Designing a minibinder against an ACT domain-containing protein

The target is an ACT domain-containing protein from an unclassified Phenylobacterium.

Target sequence, possibly a single domain of the protein: MADGVLPPAGPARRTFLIEAHPRGDAVLRVLGPFAVQGADIVTIESEQTPARTSIRIEAAGLDAGVAQQLARRLRALPVVIGVGLGWRALA

Starting binder sequence: MLKITDENGNEYEARPVSPRDDREYLARSVVDGREYYALVLRRTPDLIELELFAVDNIELFILR

Backbone model:
Amino acid sequence: MADGVLPPAGPARRTFLIEAHPRGDAVLRVLGPFAVQGADIVTIESEQTPARTSIRIEAAGLDAGVAQQLARRLRALPVVIGVGLGWRALA
Amino acid sequence: MLKITDENGNEYEARPVSPRDDREYLARSVVDGREYYALVLRRTPDLIELELFAVDNIELFILR
């Protein structure tokens, strides 16, 4: 009777925190896997220093497994130093 | 210090990264002491919504 499929809980957002080597094309290289996945990118923020390019991407419409696979693909990029994928919490 | 409960029921004690910024926290698991980076998404009088991040080096990801 309960069919196990509920309406989506609004536009679910997942935040990817990405630290990359400070190359001029780091953002472009990082965006590639999102484009291949067809992810709905909601925001992109980046900041470049001589030591790092820090990128924050919020994407909507990804279930948890797809988001984790995308994080693994990002970690495999040579330009990427580290990736954090967020999950929800309350206080 | 915040008491945080994640979507899986795990509990954390969290302290601000900076005294001037209440958006970033370091959250420590009450079970095993592991630290996670935490960002505030939304603050209301009754509830704080956050995201936690498992990262290899938390200092890489601190926004400031």
């Amino acid at each position: 009777m309960a069919d196990g499929v509920l309406p989506p809980a609004g536009p679910a957002r997942r935040t990817f925190l990405i630290e990359a080597h400070p190359r001029g094309d780091a953002v472009l290289r990082v965006l590639g896997p999102f484009a291949v996945q067809g992810a709905d990118i909601v925001t992109i923020e980046s900041e470049q220093t001589p030591a790092r390019t820090s990128i924050r991407i919020e994407a909507a419409g990804l279930d948890a497994g797809v988001a984790q696979q995308l994080a693994r693909r990002l970690r495999a990029l040579p330009v990427v130093i580290g990736v954090g994928l967020g999950w929800r919490a309350l206080a | 210090m915040l008491k945080i409960t994640d979507e899986n029921g795990n509990e954390y004690e969290a302290r601000p990264v900076s005294p001037r910024d209440d958006r970033e926290y370091l959250a420590r698991s009450v079970v095993d002491g592991r630290e996670y980076y935490a960002l505030v998404l939304r603050r209301t009088p009754d509830l704080i919504e956050l995201e936690l991040f498992a990262v290899d080096n938390i200092e890489l990801f601190i926004l400031r």

All structures and binding outcomes here are computed predictions, and none has been measured experimentally.

1. The first change, L60M in the binder's helix, leaves predicted binding essentially unchanged. Leucine lies against the target's E19, R52 and I81, while methionine keeps E19 and I81 but lets go of R52. The two are nonpolar and similar in size, which may make them interchangeable here. The starting design remains the current lead.

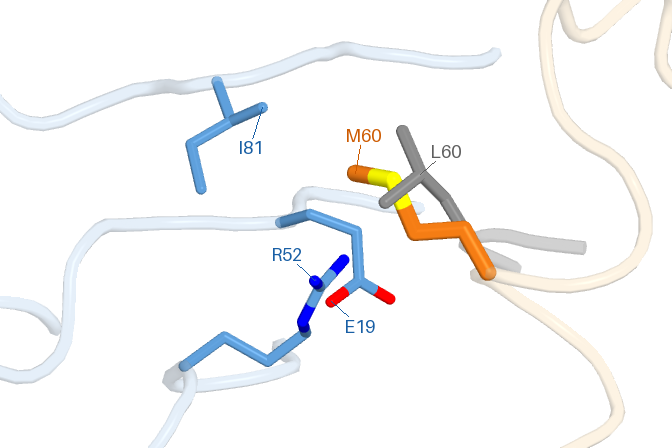
L60M, with the old side chain in gray, the new one in orange and target residues E19, R52 and I81 in blue. Throughout, dashed lines are the polar contacts of just the one model drawn; only those that persist from model to model count as bonds in the text.

2. L50E and F53M, both in the binder's fifth strand, together have a strongly negative predicted effect. In the lead, L50 pairs its backbone with target A89 and touches target L90, while F53 covers the target's T15, L17 and G84 through G86. The variant cannot be placed reliably, so its contacts are unknown, and neither change can be blamed alone.

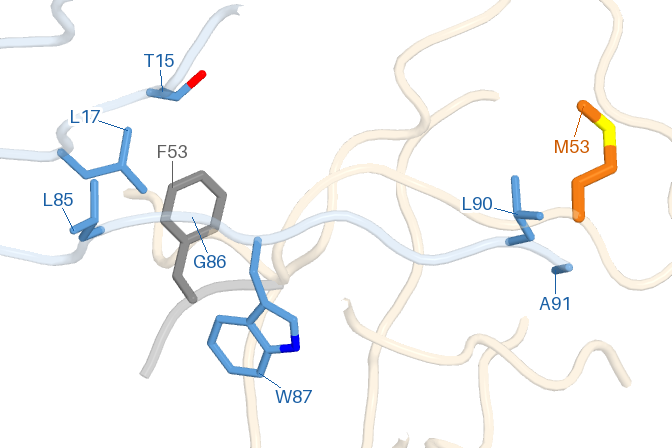
F53M, with the variant overlaid on the earlier design's pose, near target T15, L17, L85 and G86.

3. With L39Q, in the fourth strand, predicted binding is improved. Leucine only grazes target R56, and glutamine grazes both that residue and target L17. Elsewhere, binder E7 gains contact with the target's P8 and R88. A polar amide may suit the neighborhood of an arginine better, although such light contacts explain little. This variant becomes the current lead.

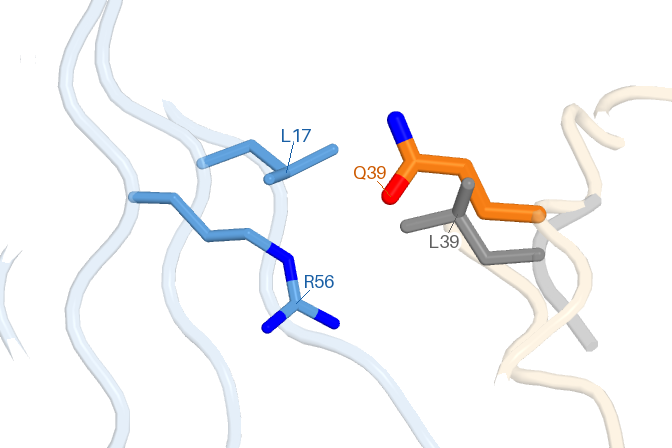
L39Q beside target L17 and R56.

4. Combining I4Y in the first strand with E51Y in the fifth is expected to reduce affinity sharply. Binder Y4 settles against target L90 and A91. Binder Y51 keeps the hydrogen bond to target T15 but cannot form glutamate's salt bridges with target R56 and R88, and binder E7 also loses its hold on R88. Lost charge pairing is a plausible cause, though neither change is tested alone.

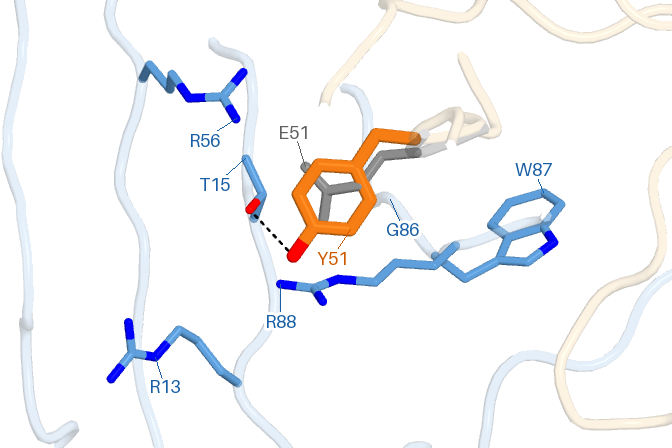
E51Y among target T15, R56, W87 and R88.

5. This step pairs E7D, in a loop, with Y12D, in the second strand, and predicted binding is greatly reduced. The shorter D7 still touches target W87 but loses target P8 and the hydrogen bonds to target R88. Position 12 gives up contacts that were already faint. Binder T5 and D6 also lose their hydrogen bonds to the target, suggesting that the pair unsettles the first strand and its loop.

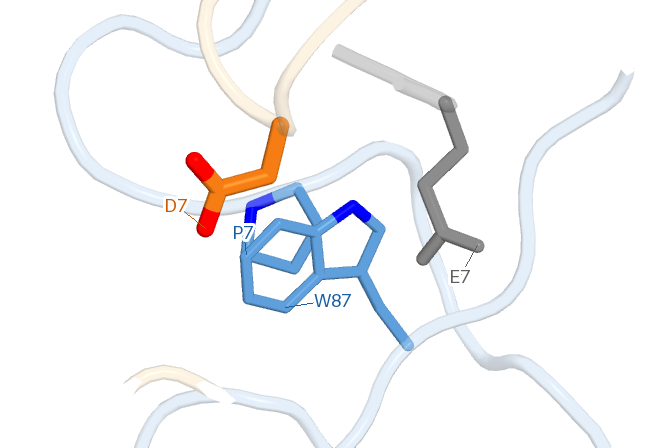
E7D, with the old binder overlaid on the new pose, near target P7 and W87.

6. For L41E with L52Q, in the fourth and fifth strands, the predicted effect is strongly negative. Position 41 trades contact with target R88 for a salt bridge to target R56. Binder Q52 retains leucine's backbone pairing with target W87 and its packing against W87 and A89. A polar amide on that nonpolar surface could be costly, but either change may be responsible.

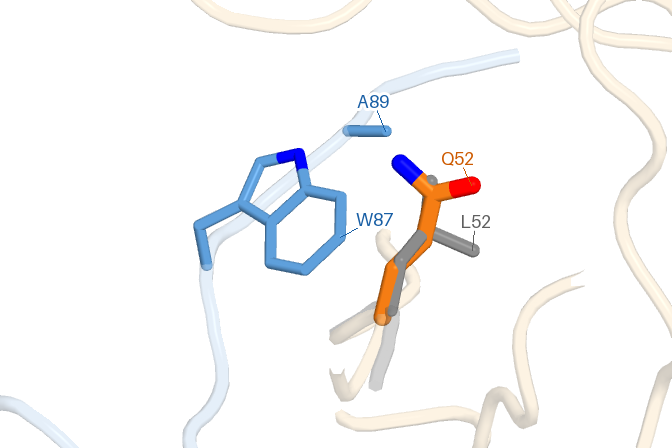
L52Q against target W87 and A89.

7. L50E on its own is expected to reduce affinity. The backbone hydrogen bond to target A89 survives, but the packing shifts from target L90 to A89. Glutamate is probably a poor substitute in a contact between leucines. This change may therefore account for part of the loss in step 2, though that step began from a different lead.

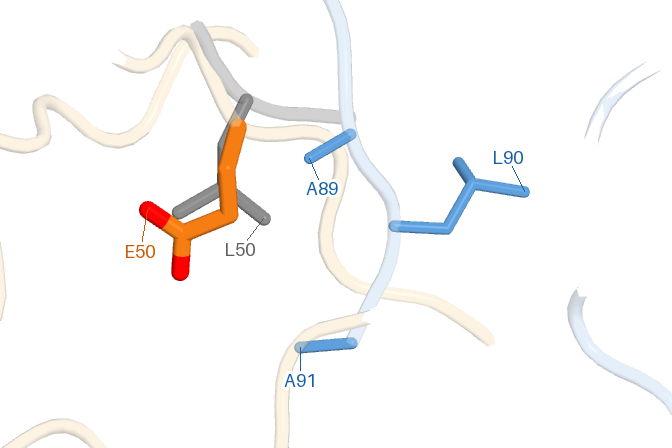
L50E alongside target A89, L90 and A91.

8. L60A, in the helix, is expected to enhance affinity. Alanine keeps contact with target I81 and gives up E19 and R52. Meanwhile, binder A54 gains a backbone hydrogen bond with target L85, and binder V55 and D56 reach target G84 and R75, respectively. A smaller side chain may let the end of the fifth strand draw closer, which methionine in step 1 would not allow. The current lead now carries L39Q and L60A.

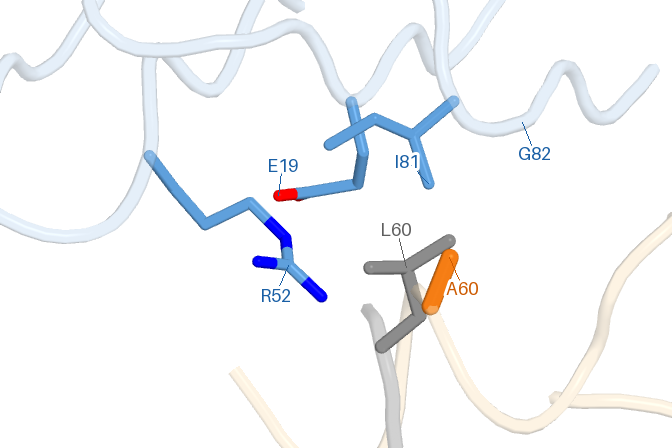
L60A near target E19, R52, I81 and G82.

9. Predicted binding is greatly reduced by F53V. The phenylalanine in the fifth strand spans the target's T15, L17, G84, L85 and G86, whereas valine reaches only L17 and G84. Glycines lack side chains and leave room for a broad ring, so valine probably underfills this patch.

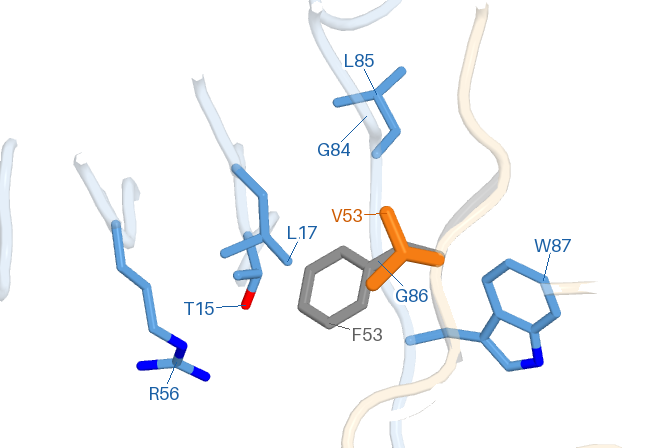
F53V over target T15, L17, G84, L85 and G86.

10. At the same position, F53Y has a negative predicted effect. Tyrosine preserves the ring's contacts and adds a hydrogen bond to target R56, so the contacts do not explain the loss. One possibility is that taking the hydroxyl out of water costs more than the new bond returns.

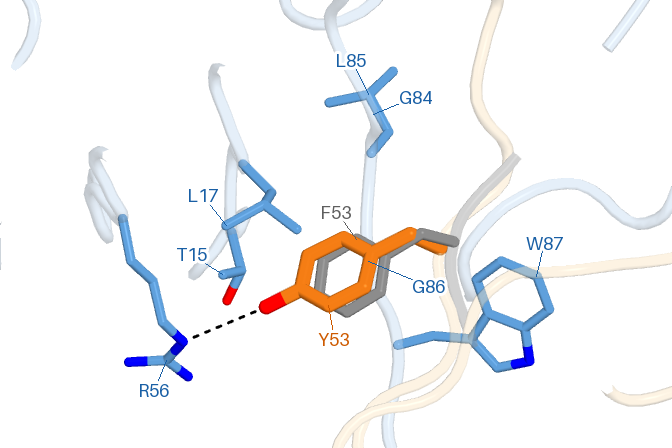
F53Y with target T15, L17, R56 and G84 through G86.

11. When T5M in the first strand accompanies F61H in the helix, predicted binding is reduced. Position 5 keeps its backbone hydrogen bond with target L90. Histidine still meets target L17 and E19 but lacks phenylalanine's reach to G82 and V83. The smaller, more polar ring may cover this surface less well, although T5M could also contribute.

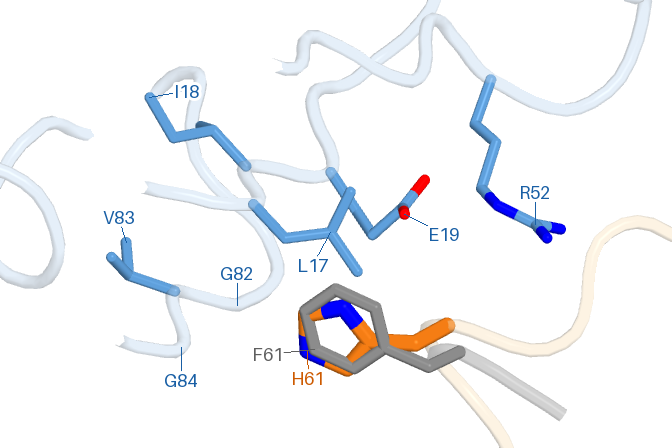
F61H near target L17, E19, G82 and V83.

12. R64A, at the binder's C terminus, is expected to reduce affinity substantially. Arginine forms a salt bridge with target E19 and a hydrogen bond with target S54, and it rests against target R52. Alanine retains only the last of these. The polar interactions appear to matter, even at the very end of the chain.

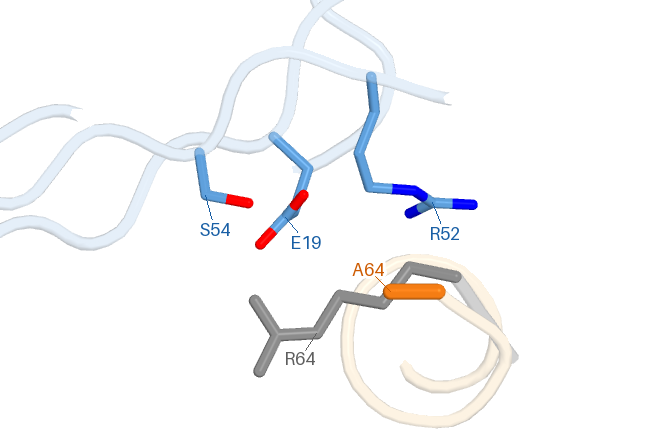
R64A facing target E19, R52 and S54.

13. The predicted effect of L52W, in the fifth strand, is strongly negative. Tryptophan stays paired with and packed against target W87 but loses A89. Binder L2, T5 and D6 lose interactions, and binder E7 now bonds to the backbone of target L90. The bulky ring seems to push the first strand and its loop out of their earlier alignment.

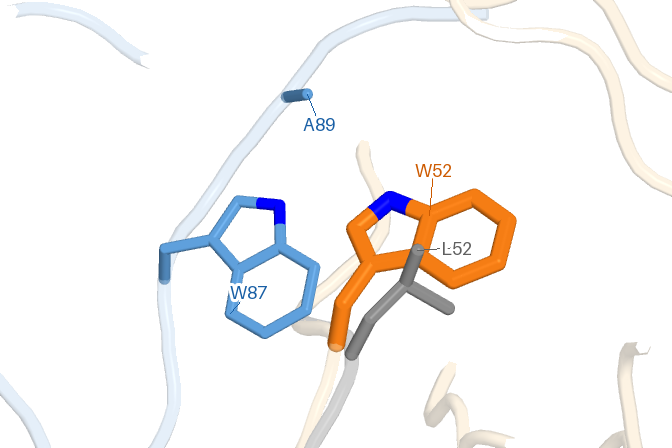
L52W beside target W87 and A89.

14. E7M and L52I are made together, and predicted binding is improved. In the loop, methionine keeps the backbone pairing with target R88 and lies against target P7 and P8 instead of W87. Isoleucine preserves leucine's contacts with target W87 and A89. Proline rings offer methionine a suitable nonpolar surface, but the gain cannot be assigned to either change alone. Both join L39Q and L60A in the current lead.

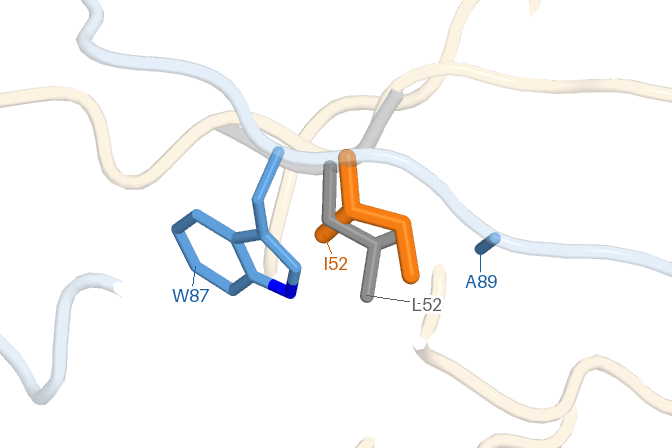
L52I next to target W87 and A89.

15. Y12W in the second strand and A60M in the helix are together expected to reduce affinity greatly. Tryptophan gains packing against target V5 and W87. Methionine adds target E19 and G82 to the I81 contact but loses alanine's backbone hydrogen bond to target R52, while binder M7 and N8 leave target P7. Restored bulk at position 60 may undo the benefit of step 8, though Y12W could share the blame.

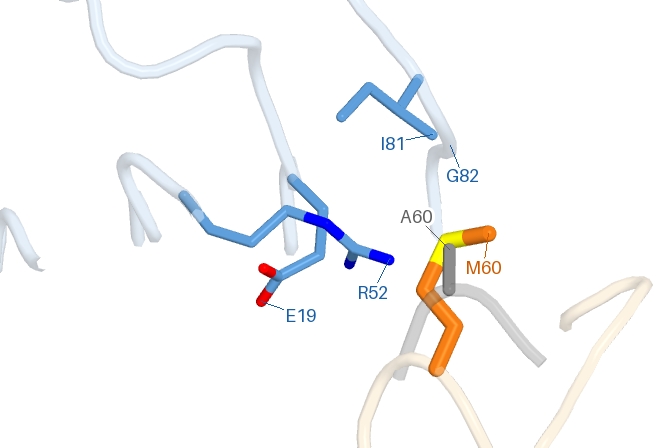
A60M among target E19, R52, I81 and G82.

16. After L47V, in the fifth strand, predicted binding is about the same. Both side chains touch target L90, so a shorter nonpolar residue appears sufficient. The current lead keeps leucine.

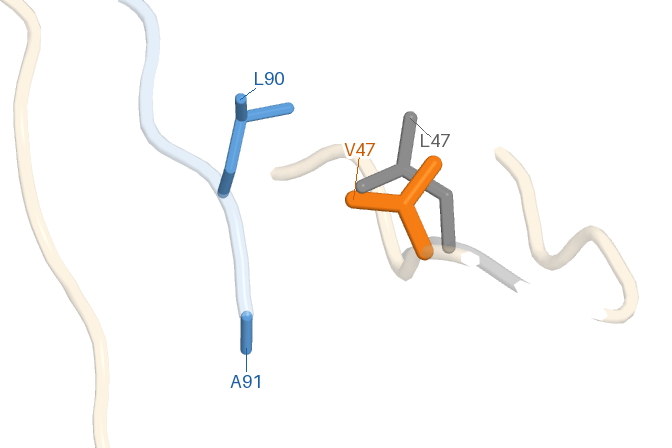
L47V near target L90 and A91.

17. The helix change E59N has a neutral predicted effect. Glutamate makes no lasting contact with the target, and asparagine merely brushes target R52. This position probably contributes little to the interface, and the change is not kept.

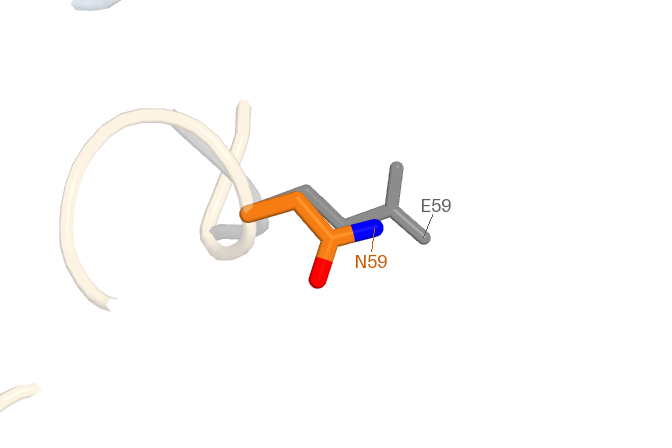
E59N, with no target residue close enough to be drawn.

18. I52V is expected to leave affinity roughly unchanged. Valine maintains the backbone pairing and packing with target W87 but no longer reaches A89, and binder Y12 gains a hydrogen bond to target W87. A smaller branched side chain seems adequate here. Isoleucine stays in the current lead.

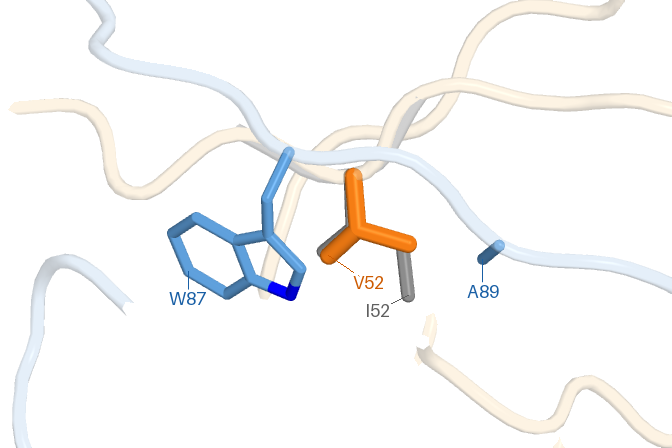
I52V with target W87 and A89.

19. With A54Y, in the fifth strand, predicted binding is essentially unchanged. Tyrosine keeps alanine's backbone hydrogen bond to target L85 and its contact with target W87, and also touches target M1. Chain ends are often mobile, which may explain why that extra contact adds little. The change is not carried forward.

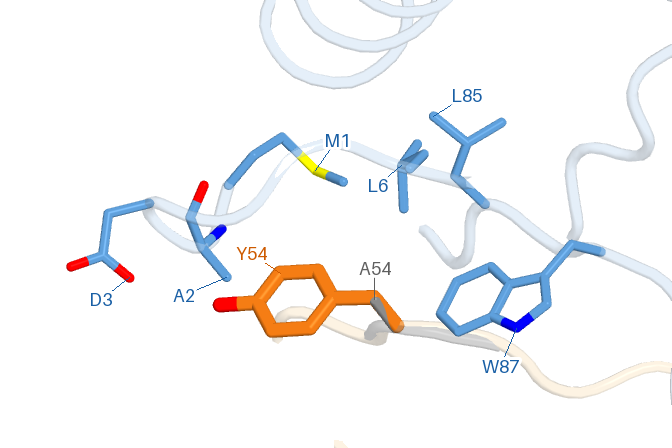
A54Y near target M1, L85 and W87.

The best design overall is the lead from step 14, carrying E7M, L39Q, L52I and L60A. Its predicted binding is greatly improved over the start, and its interface is modelled with confidence.

Final binder sequence: MLKITDMNGNEYEARPVSPRDDREYLARSVVDGREYYAQVLRRTPDLIELEIFAVDNIEAFILR

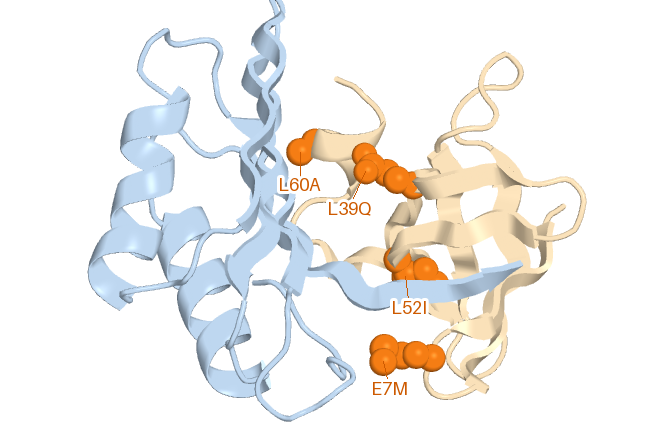
The final complex, with the target in pale blue, the binder in pale orange and the side chains that differ from the start as orange spheres.

The predictions favor a binder that pairs backbone to backbone with the target's C-terminal strand. Binder positions 48, 50, 52, 54 and 56 run along target A91, A89, W87, L85 and V83, while binder positions 5 and 7 hold target L90 and R88. Along this stretch, the preferred binder side chains are leucine rather than glutamate at 50, a modest branched nonpolar residue at 52, and phenylalanine at 53 over the target's L17 and nearby glycines.

Around that core, the predictions favor a small residue at binder position 60, glutamine at 39 and arginine at 64, opposite target E19. Evidence from paired changes also supports methionine at 7, phenylalanine at 61 and glutamate at 51, which meets target R56 and R88. Binder positions 47, 54 and 59 tolerate the substitutions tried. The changes to avoid, as modelled, are shrinking the ring at 53 or adding a hydroxyl to it, crowding 52 with tryptophan, placing a negative charge at 50, and removing the salt bridges made from 64 and probably 51.